Q: What are the two sequences?

A: The target, a bacterial DUF4258 domain-containing protein: MKHTHYFETDVLHRRPEIKLEWLEEAILYPDKKAVQENGRIRFWKWIDEAQKYLRVITLEDGETIHNAFFDRGFKR

The starting antibody Fv, numbered sequentially along each chain: VH: EVKLLESGGGLVKPGGSLKLSCTASGITVSKNAMSWVRQIPEKRLEWVASILVSGKTNYPDSVAGRFTISRDNVRNILYLQMSSLRSEDTALYYCARFHPTNYWGQGTLVTVSS VL: DIVMTQAAFSNPVTLGTSASISCRSTKSLEIADGFNNLYWYLQKPGQSPQLLIYQGSKRASGVPNRFSSSGSGTDFTLRISRVEAEDVGVYYCAQQLKRRLTFGGGTKLEIK

Predicted structure:
Amino acid sequence: MKHTHYFETDVLHRRPEIKLEWLEEAILYPDKKAVQENGRIRFWKWIDEAQKYLRVITLEDGETIHNAFFDRGFKR
Amino acid sequence: EVKLLESGGGLVKPGGSLKLSCTASGITVSKNAMSWVRQIPEKRLEWVASILVSGKTNYPDSVAGRFTISRDNVRNILYLQMSSLRSEDTALYYCARFHPTNYWGQGTLVTVSS
Amino acid sequence: DIVMTQAAFSNPVTLGTSASISCRSTKSLEIADGFNNLYWYLQKPGQSPQLLIYQGSKRASGVPNRFSSSGSGTDFTLRISRVEAEDVGVYYCAQQLKRRLTFGGGTKLEIK
């Protein structure tokens, strides 16, 4: 999986509980997605192990992971 | 250029086993979600296995417990181990990658017959 | 278990005219406004399937703009304007929600 320098050096260290398989599943099998004004893409996936929605944000290519976190405010 | 080449198909009796291979070039199988899809000649397509970059596997109920997808990351080969084969498993088996873009092999024919 | 349903044959069309192929799913494929988890494939005789449309309406690379897809939720239509002889084959719709990929039964495009 591709990821930005920010994701590798900051996000992964701040949120070590996020599993790489969850990131992959959110991109491949999202429950919801949206395009931001800057072209970046948001993916949401329910994570059974965590009982929370994971938000994954990629660059405009839909592949390069930029950010990820549990989105407590997201309602399906 | 991406190429996927399936092999290992053939004739096998019901209850038998067979291992299919997919040799990949131009992509790295360990860095892509990879799938097997089968097609009964001139009929519907059916997905039968996927393996994710994480190593997690998925199967439909029709083959769960009988088929196992795996990979050799050194040799860059995707496998499908099939066991307890039935006549309805007769099909052309494709190796495929669906994301971010689609690549399909040419398929290898498996015939399950008495 | 999402079932994808297609008629086995399209209405025959004359070369240069338009064709439409329908697909229905048993559950909504919408994952965002303008995004549906719907794919269209063409399988030409003797070839492996090739992707035509992804995400409900986006054309795959190299696919002519005479191919388009419309619809949302459970009902989708692939439209082919100015049908050419090379468009002959079987058209499949597919979906990939919940880690399960399912295909429709295929619709054979007939000329004349």

Q: Where does the antibody sit?

A: It covers the target's helical stretch from L20 to L28, the loop at Y29 and P30, and the strand from D31 to V35. Heavy-chain CDR-H2 meets the target's acidic E21, E24 and E25, while CDR-H3 reaches L28 and E63. Light-chain CDR-L1 lies along the strand, and CDR-L3 meets E25 and Y29. All structures and changes in binding here are computed, not measured.

Q: What does light-chain A32→G do in CDR-L1?

A: Predicted affinity is much higher. The alanine rests against the target's K33, whereas glycine only grazes K32 and K33. Neighbouring light-chain D33 now packs against the target's A34 and hydrogen-bonds to the backbone of V35. Losing the methyl group probably lets the loop settle along the strand. This becomes the working design.

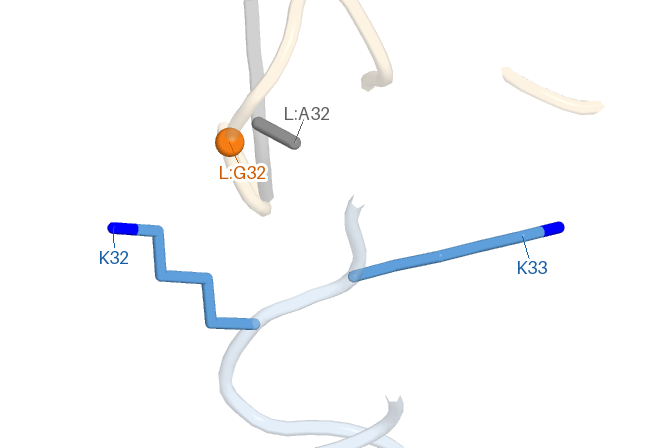
Light-chain A32→G beside the target's K32 and K33, with the old side chain gray, the new one orange and target residues blue. In every panel, a dashed line is a polar contact in that particular model; the discussion ignores those that don't recur across predictions.

Q: And light-chain E30→Q together with R99→Y?

A: Computed binding is about the same, so neither is kept. Position 30 makes no stable contact either way. In CDR-L3, tyrosine trades arginine's salt bridge to the target's E25 for a hydrogen bond, still touches Y29, and removes a positive charge near K45. Heavy-chain K56 also loses a salt bridge to the target's E21, so gains and losses may cancel.

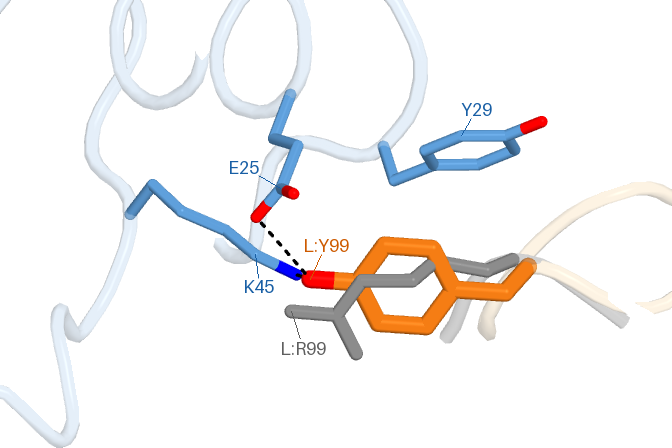
Light-chain R99→Y with the target's E25, Y29 and K45.

Q: How does heavy-chain S54→N fare in CDR-H2?

A: It comes out far behind in the prediction. Serine sits against the target's L20 and E21 and hydrogen-bonds to E24 through both backbone and side chain. The variant has no reliable modelled pose, so its contacts are unknown, but asparagine may be unable to match that geometry.

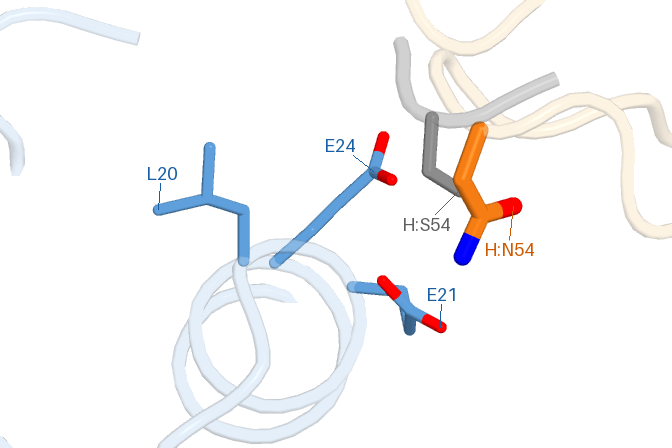
Heavy-chain S54→N with the target's L20, E21 and E24.

Q: What about light-chain I31→V in CDR-L1?

A: Predicted affinity is essentially unchanged, and isoleucine stays. The shorter valine gives up packing against the target's D31 and K33 but keeps the backbone-to-backbone hydrogen bond with K33, suggesting that this packing adds little.

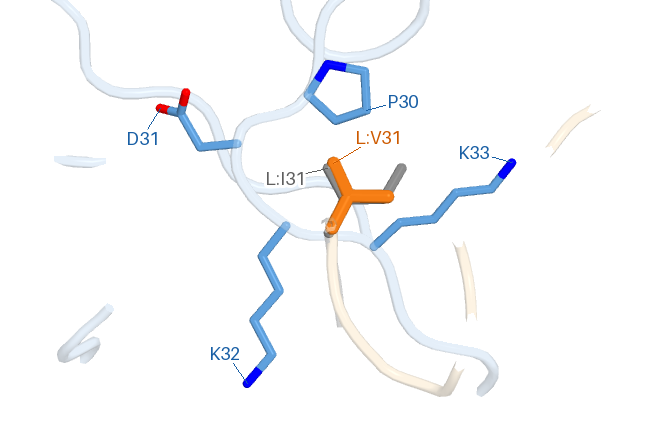
Light-chain I31→V beside the target's P30 to K33.

Q: And light-chain I31→L?

A: This variant is predicted to bind better. Leucine keeps the backbone bond to the target's K33 and packs against P30 instead of D31 and K33, while light-chain Q96 eases away from the target's Y29. Branching farther from the backbone may help it reach the nonpolar proline ring. Leucine joins the working design.

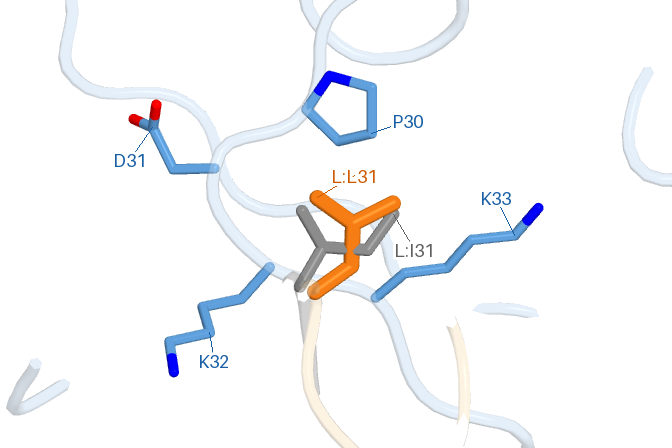
Light-chain I31→L beside the target's P30 to K33.

Q: What happens with heavy-chain K31→E in CDR-H1?

A: Computed binding holds level, and the mutation is set aside. Neither residue makes a lasting contact with the target, which may be why reversing the charge matters so little.

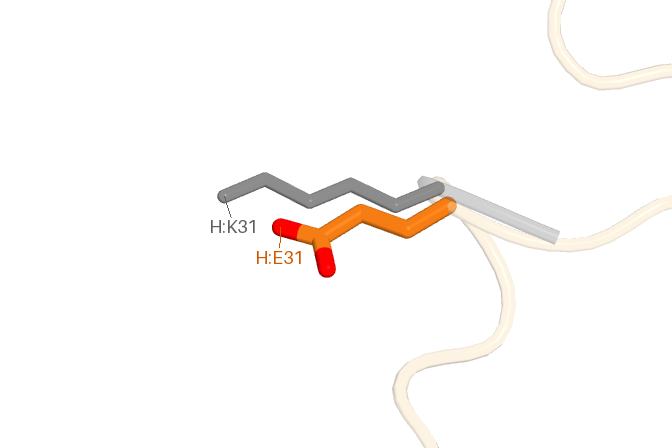
Heavy-chain K31→E, with no target residue close enough to draw.

Q: And heavy-chain A33→F, in the same loop?

A: Predicted affinity is lower. Alanine just brushes the target's E24 and L28, and phenylalanine packs against L28 and Y29. However, heavy-chain L52 loses the target's Y29, and heavy-chain S54 loses a hydrogen bond to E24. The ring seems to crowd CDR-H2, so alanine stays.

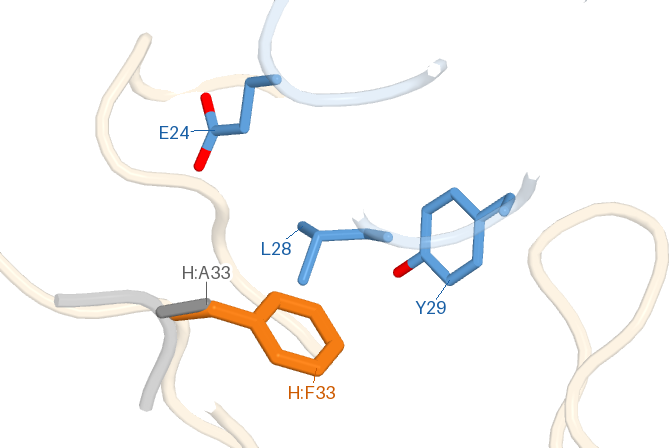
Heavy-chain A33→F with the target's E24, L28 and Y29.

Q: What does light-chain G32→L do?

A: Computed binding goes down sharply. Leucine gains contact with the target's K32, but light-chain L31 loses its backbone bond to K33, and light-chain D33 no longer rests on A34. With glycine ahead of both alanine and leucine, a side chain here appears to hold the loop off the strand.

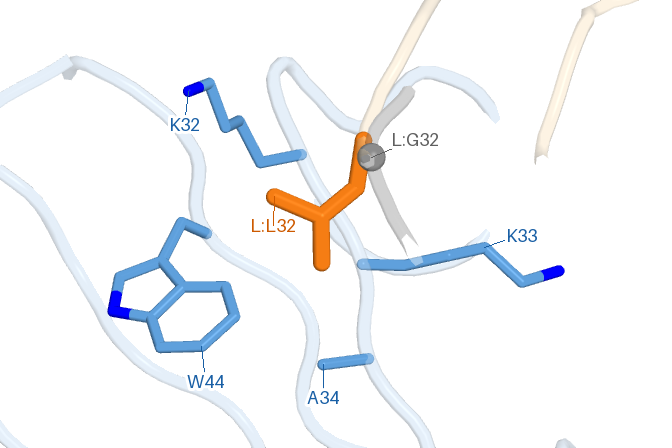
Light-chain G32→L with the target's K32, K33, A34 and W44.

Q: How about heavy-chain S54→R?

A: It comes out behind in the prediction. Arginine lies against the target's L20 and E21 and keeps the backbone bond to E24, but loses serine's side-chain bond and forms no salt bridge to either glutamate. Together with the asparagine result, this suggests that the position suits a small hydroxyl.

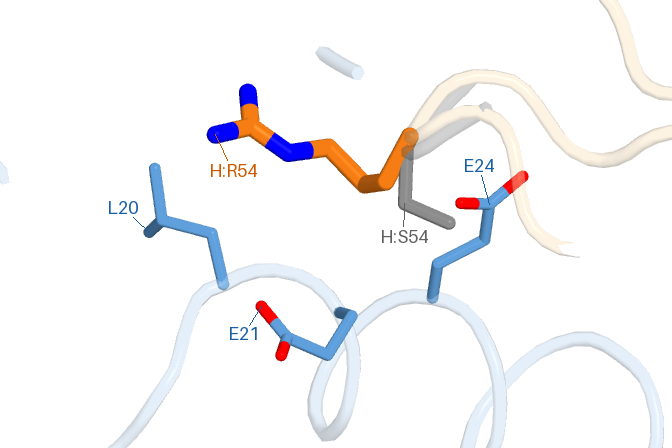
Heavy-chain S54→R with the target's L20, E21 and E24.

Q: What comes of light-chain L31→H?

A: The variant is predicted to bind much worse. Like leucine, histidine touches the target's P30 and keeps the backbone bond to K33. Light-chain Q55 loses a hydrogen bond to the target's K33 and light-chain Q96 regains Y29, but these shifts hardly explain so large a drop.

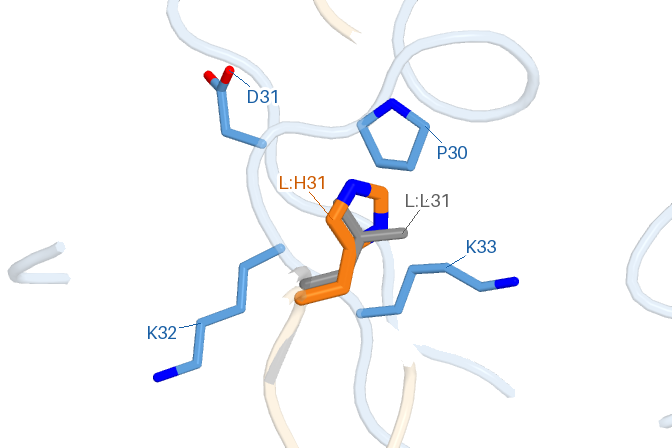
Light-chain L31→H beside the target's P30 to K33.

Q: And heavy-chain K31→E paired with light-chain L97→M?

A: The pair comes out about even in the prediction, and neither is carried forward. The glutamate again has no steady partner. In CDR-L3, leucine only skims the target's P30 and methionine makes no stable contact, so little appears to be at stake.

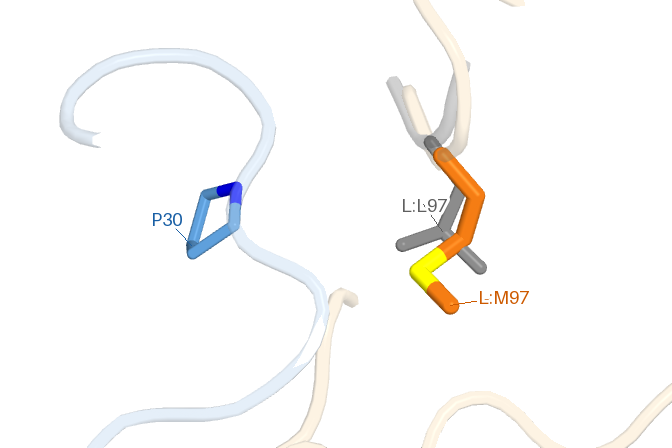
Light-chain L97→M near the target's P30.

Q: What does heavy-chain L52→N do in CDR-H2?

A: Predicted affinity is far lower. Leucine packs against the target's E24 and Y29. Asparagine still touches E24 and adds a hydrogen bond to E25, but loses Y29. The new polar bond seems a poor exchange for nonpolar contact with the tyrosine ring.

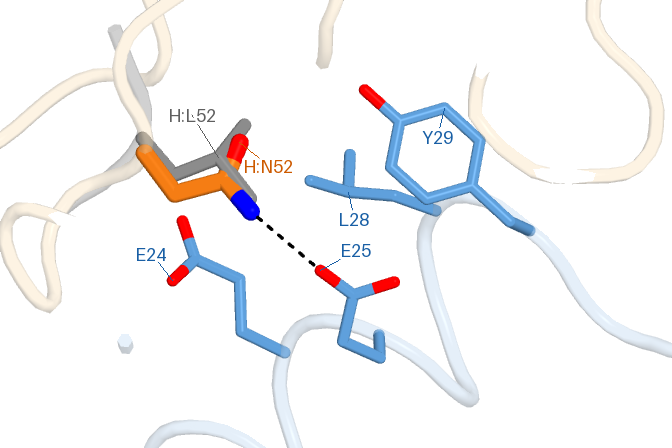
Heavy-chain L52→N with the target's E24, E25, L28 and Y29.

Q: How does light-chain L31→F fare?

A: Computed binding goes down steeply. The contact with the target's P30 and the backbone bond to K33 both survive, so the contacts don't explain the result. Given histidine's similar outcome, a flat, rigid ring may fit poorly here even when it is nonpolar.

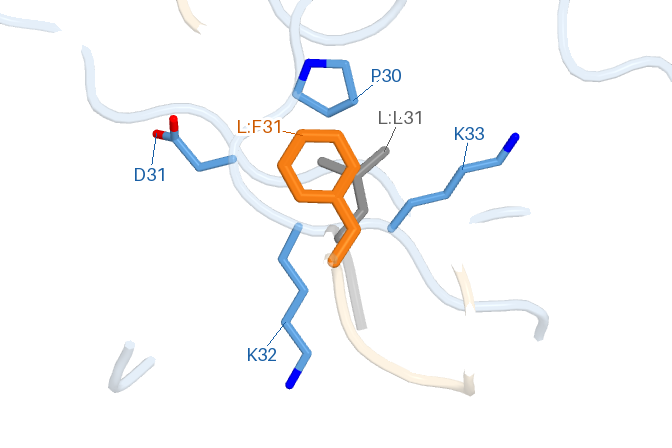
Light-chain L31→F beside the target's P30 to K33.

Q: And light-chain L31→D?

A: It is predicted to bind far worse, and no dependable pose emerges. Aspartate would replace leucine's nonpolar contact with the target's P30 by a charge near the target's own D31, which is plausibly unfavorable. The variants at this position point to an aliphatic side chain, and leucine stays.

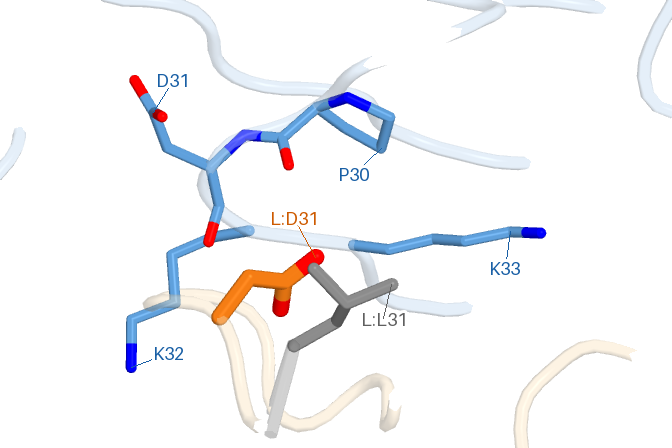
Light-chain L31→D laid onto the working design's pose, beside the target's P30 to K33.

Q: What about heavy-chain K31→E with light-chain Q96→L?

A: This variant comes out ahead in the prediction, and both mutations enter the working design. K31→E alone made no real difference and still has no steady contact, so the gain probably comes from Q96→L in CDR-L3. Glutamine only grazes the target's Y29, and leucine lightly touches both L28 and Y29, while heavy-chain A33 and L52 now pack against L28. A more nonpolar setting for the target's L28 may outweigh two losses: light-chain L31's packing with P30 and light-chain Q55's bond to K33.

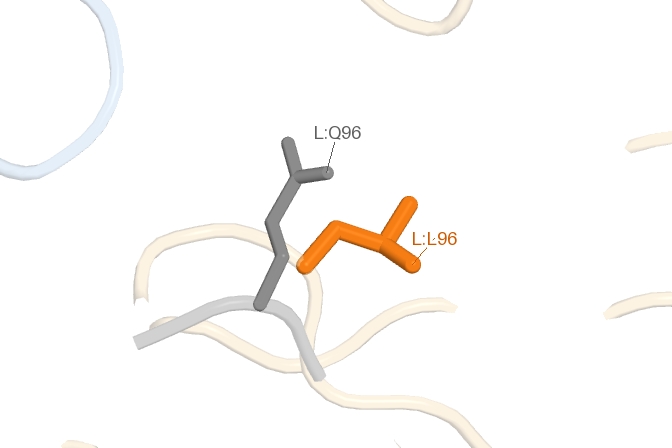
Light-chain Q96→L, with no target residue close enough to draw.

Q: What happens with light-chain F35→I in CDR-L1?

A: Predicted affinity is lower. Phenylalanine spans the target's K33, A34 and V35, whereas isoleucine reaches only K33. Heavy-chain H99 gains a hydrogen bond to the backbone of the target's G62, apparently too little to replace the ring's broad coverage. Phenylalanine stays.

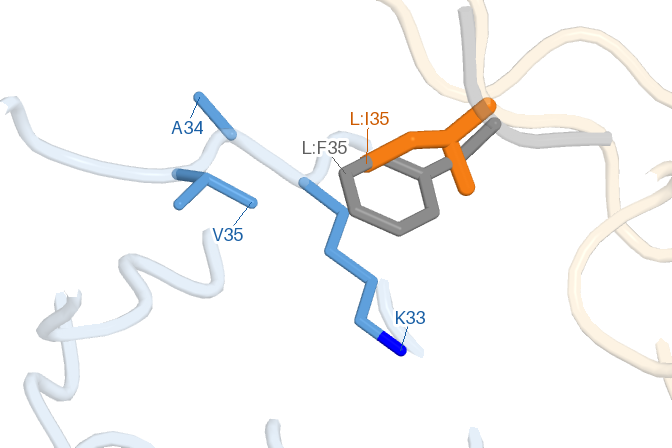
Light-chain F35→I with the target's K33, A34 and V35.

Q: And light-chain G34→D, next to it?

A: Computed binding barely moves, so glycine remains. Neither residue holds a contact with the target, and although light-chain L31 regains its packing with the target's P30, no clear benefit follows.

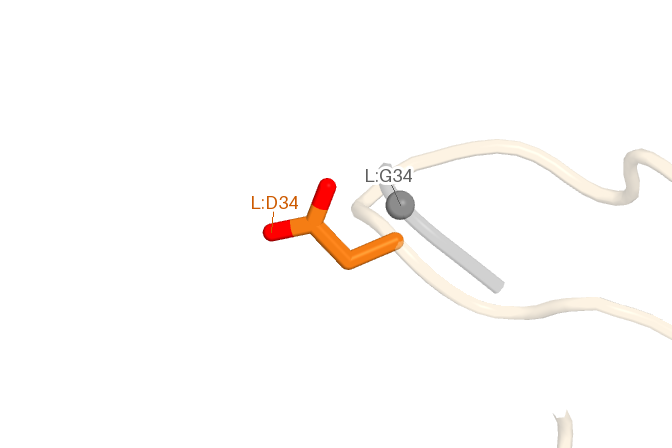
Light-chain G34→D, with no target residue close enough to draw.

Q: Which design is best overall?

A: The one with light-chain I31→L, A32→G and Q96→L plus heavy-chain K31→E. Its interface is confidently modelled, and it is predicted to bind far better than the start.

Its sequence: VH: EVKLLESGGGLVKPGGSLKLSCTASGITVSENAMSWVRQIPEKRLEWVASILVSGKTNYPDSVAGRFTISRDNVRNILYLQMSSLRSEDTALYYCARFHPTNYWGQGTLVTVSS VL: DIVMTQAAFSNPVTLGTSASISCRSTKSLELGDGFNNLYWYLQKPGQSPQLLIYQGSKRASGVPNRFSSSGSGTDFTLRISRVEAEDVGVYYCAQLLKRRLTFGGGTKLEIK

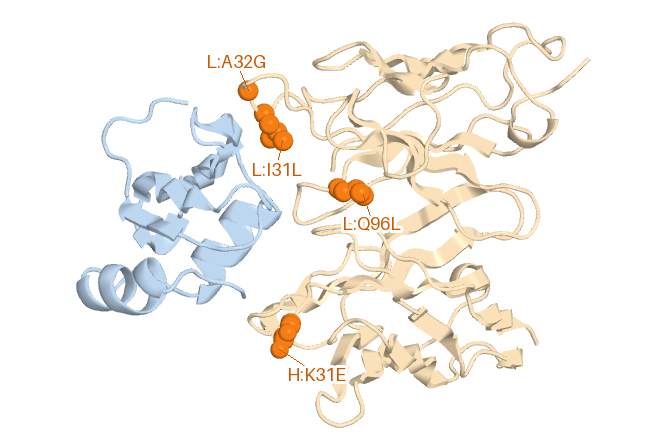
The whole final complex, with the target pale blue, the antibody pale orange and side chains that differ from the start as orange spheres.

Q: What does this target want from a binder?

A: Along the target's K33 to V35, the predictions favor a close-lying CDR-L1. That means leucine at light-chain 31 with its backbone bonded to K33, glycine at 32, D33 bonded to the backbone of V35, and phenylalanine at 35 covering the strand.

Around the target's L28 and Y29, they favor nonpolar side chains of modest size: leucine at heavy-chain 52, alanine at heavy-chain 33 and probably leucine at light-chain 96. On the acidic helix, they favor serine at heavy-chain 54 bonding to the target's E24, with heavy-chain K56 and light-chain R99 forming salt bridges to E25.

They disfavor rings or an acidic residue at light-chain 31, a side chain at light-chain 32, a bulky ring at heavy-chain 33, a polar replacement at heavy-chain 52 and longer side chains at heavy-chain 54. An added contact is a poor trade when it disturbs the packing or hydrogen bonds beside it.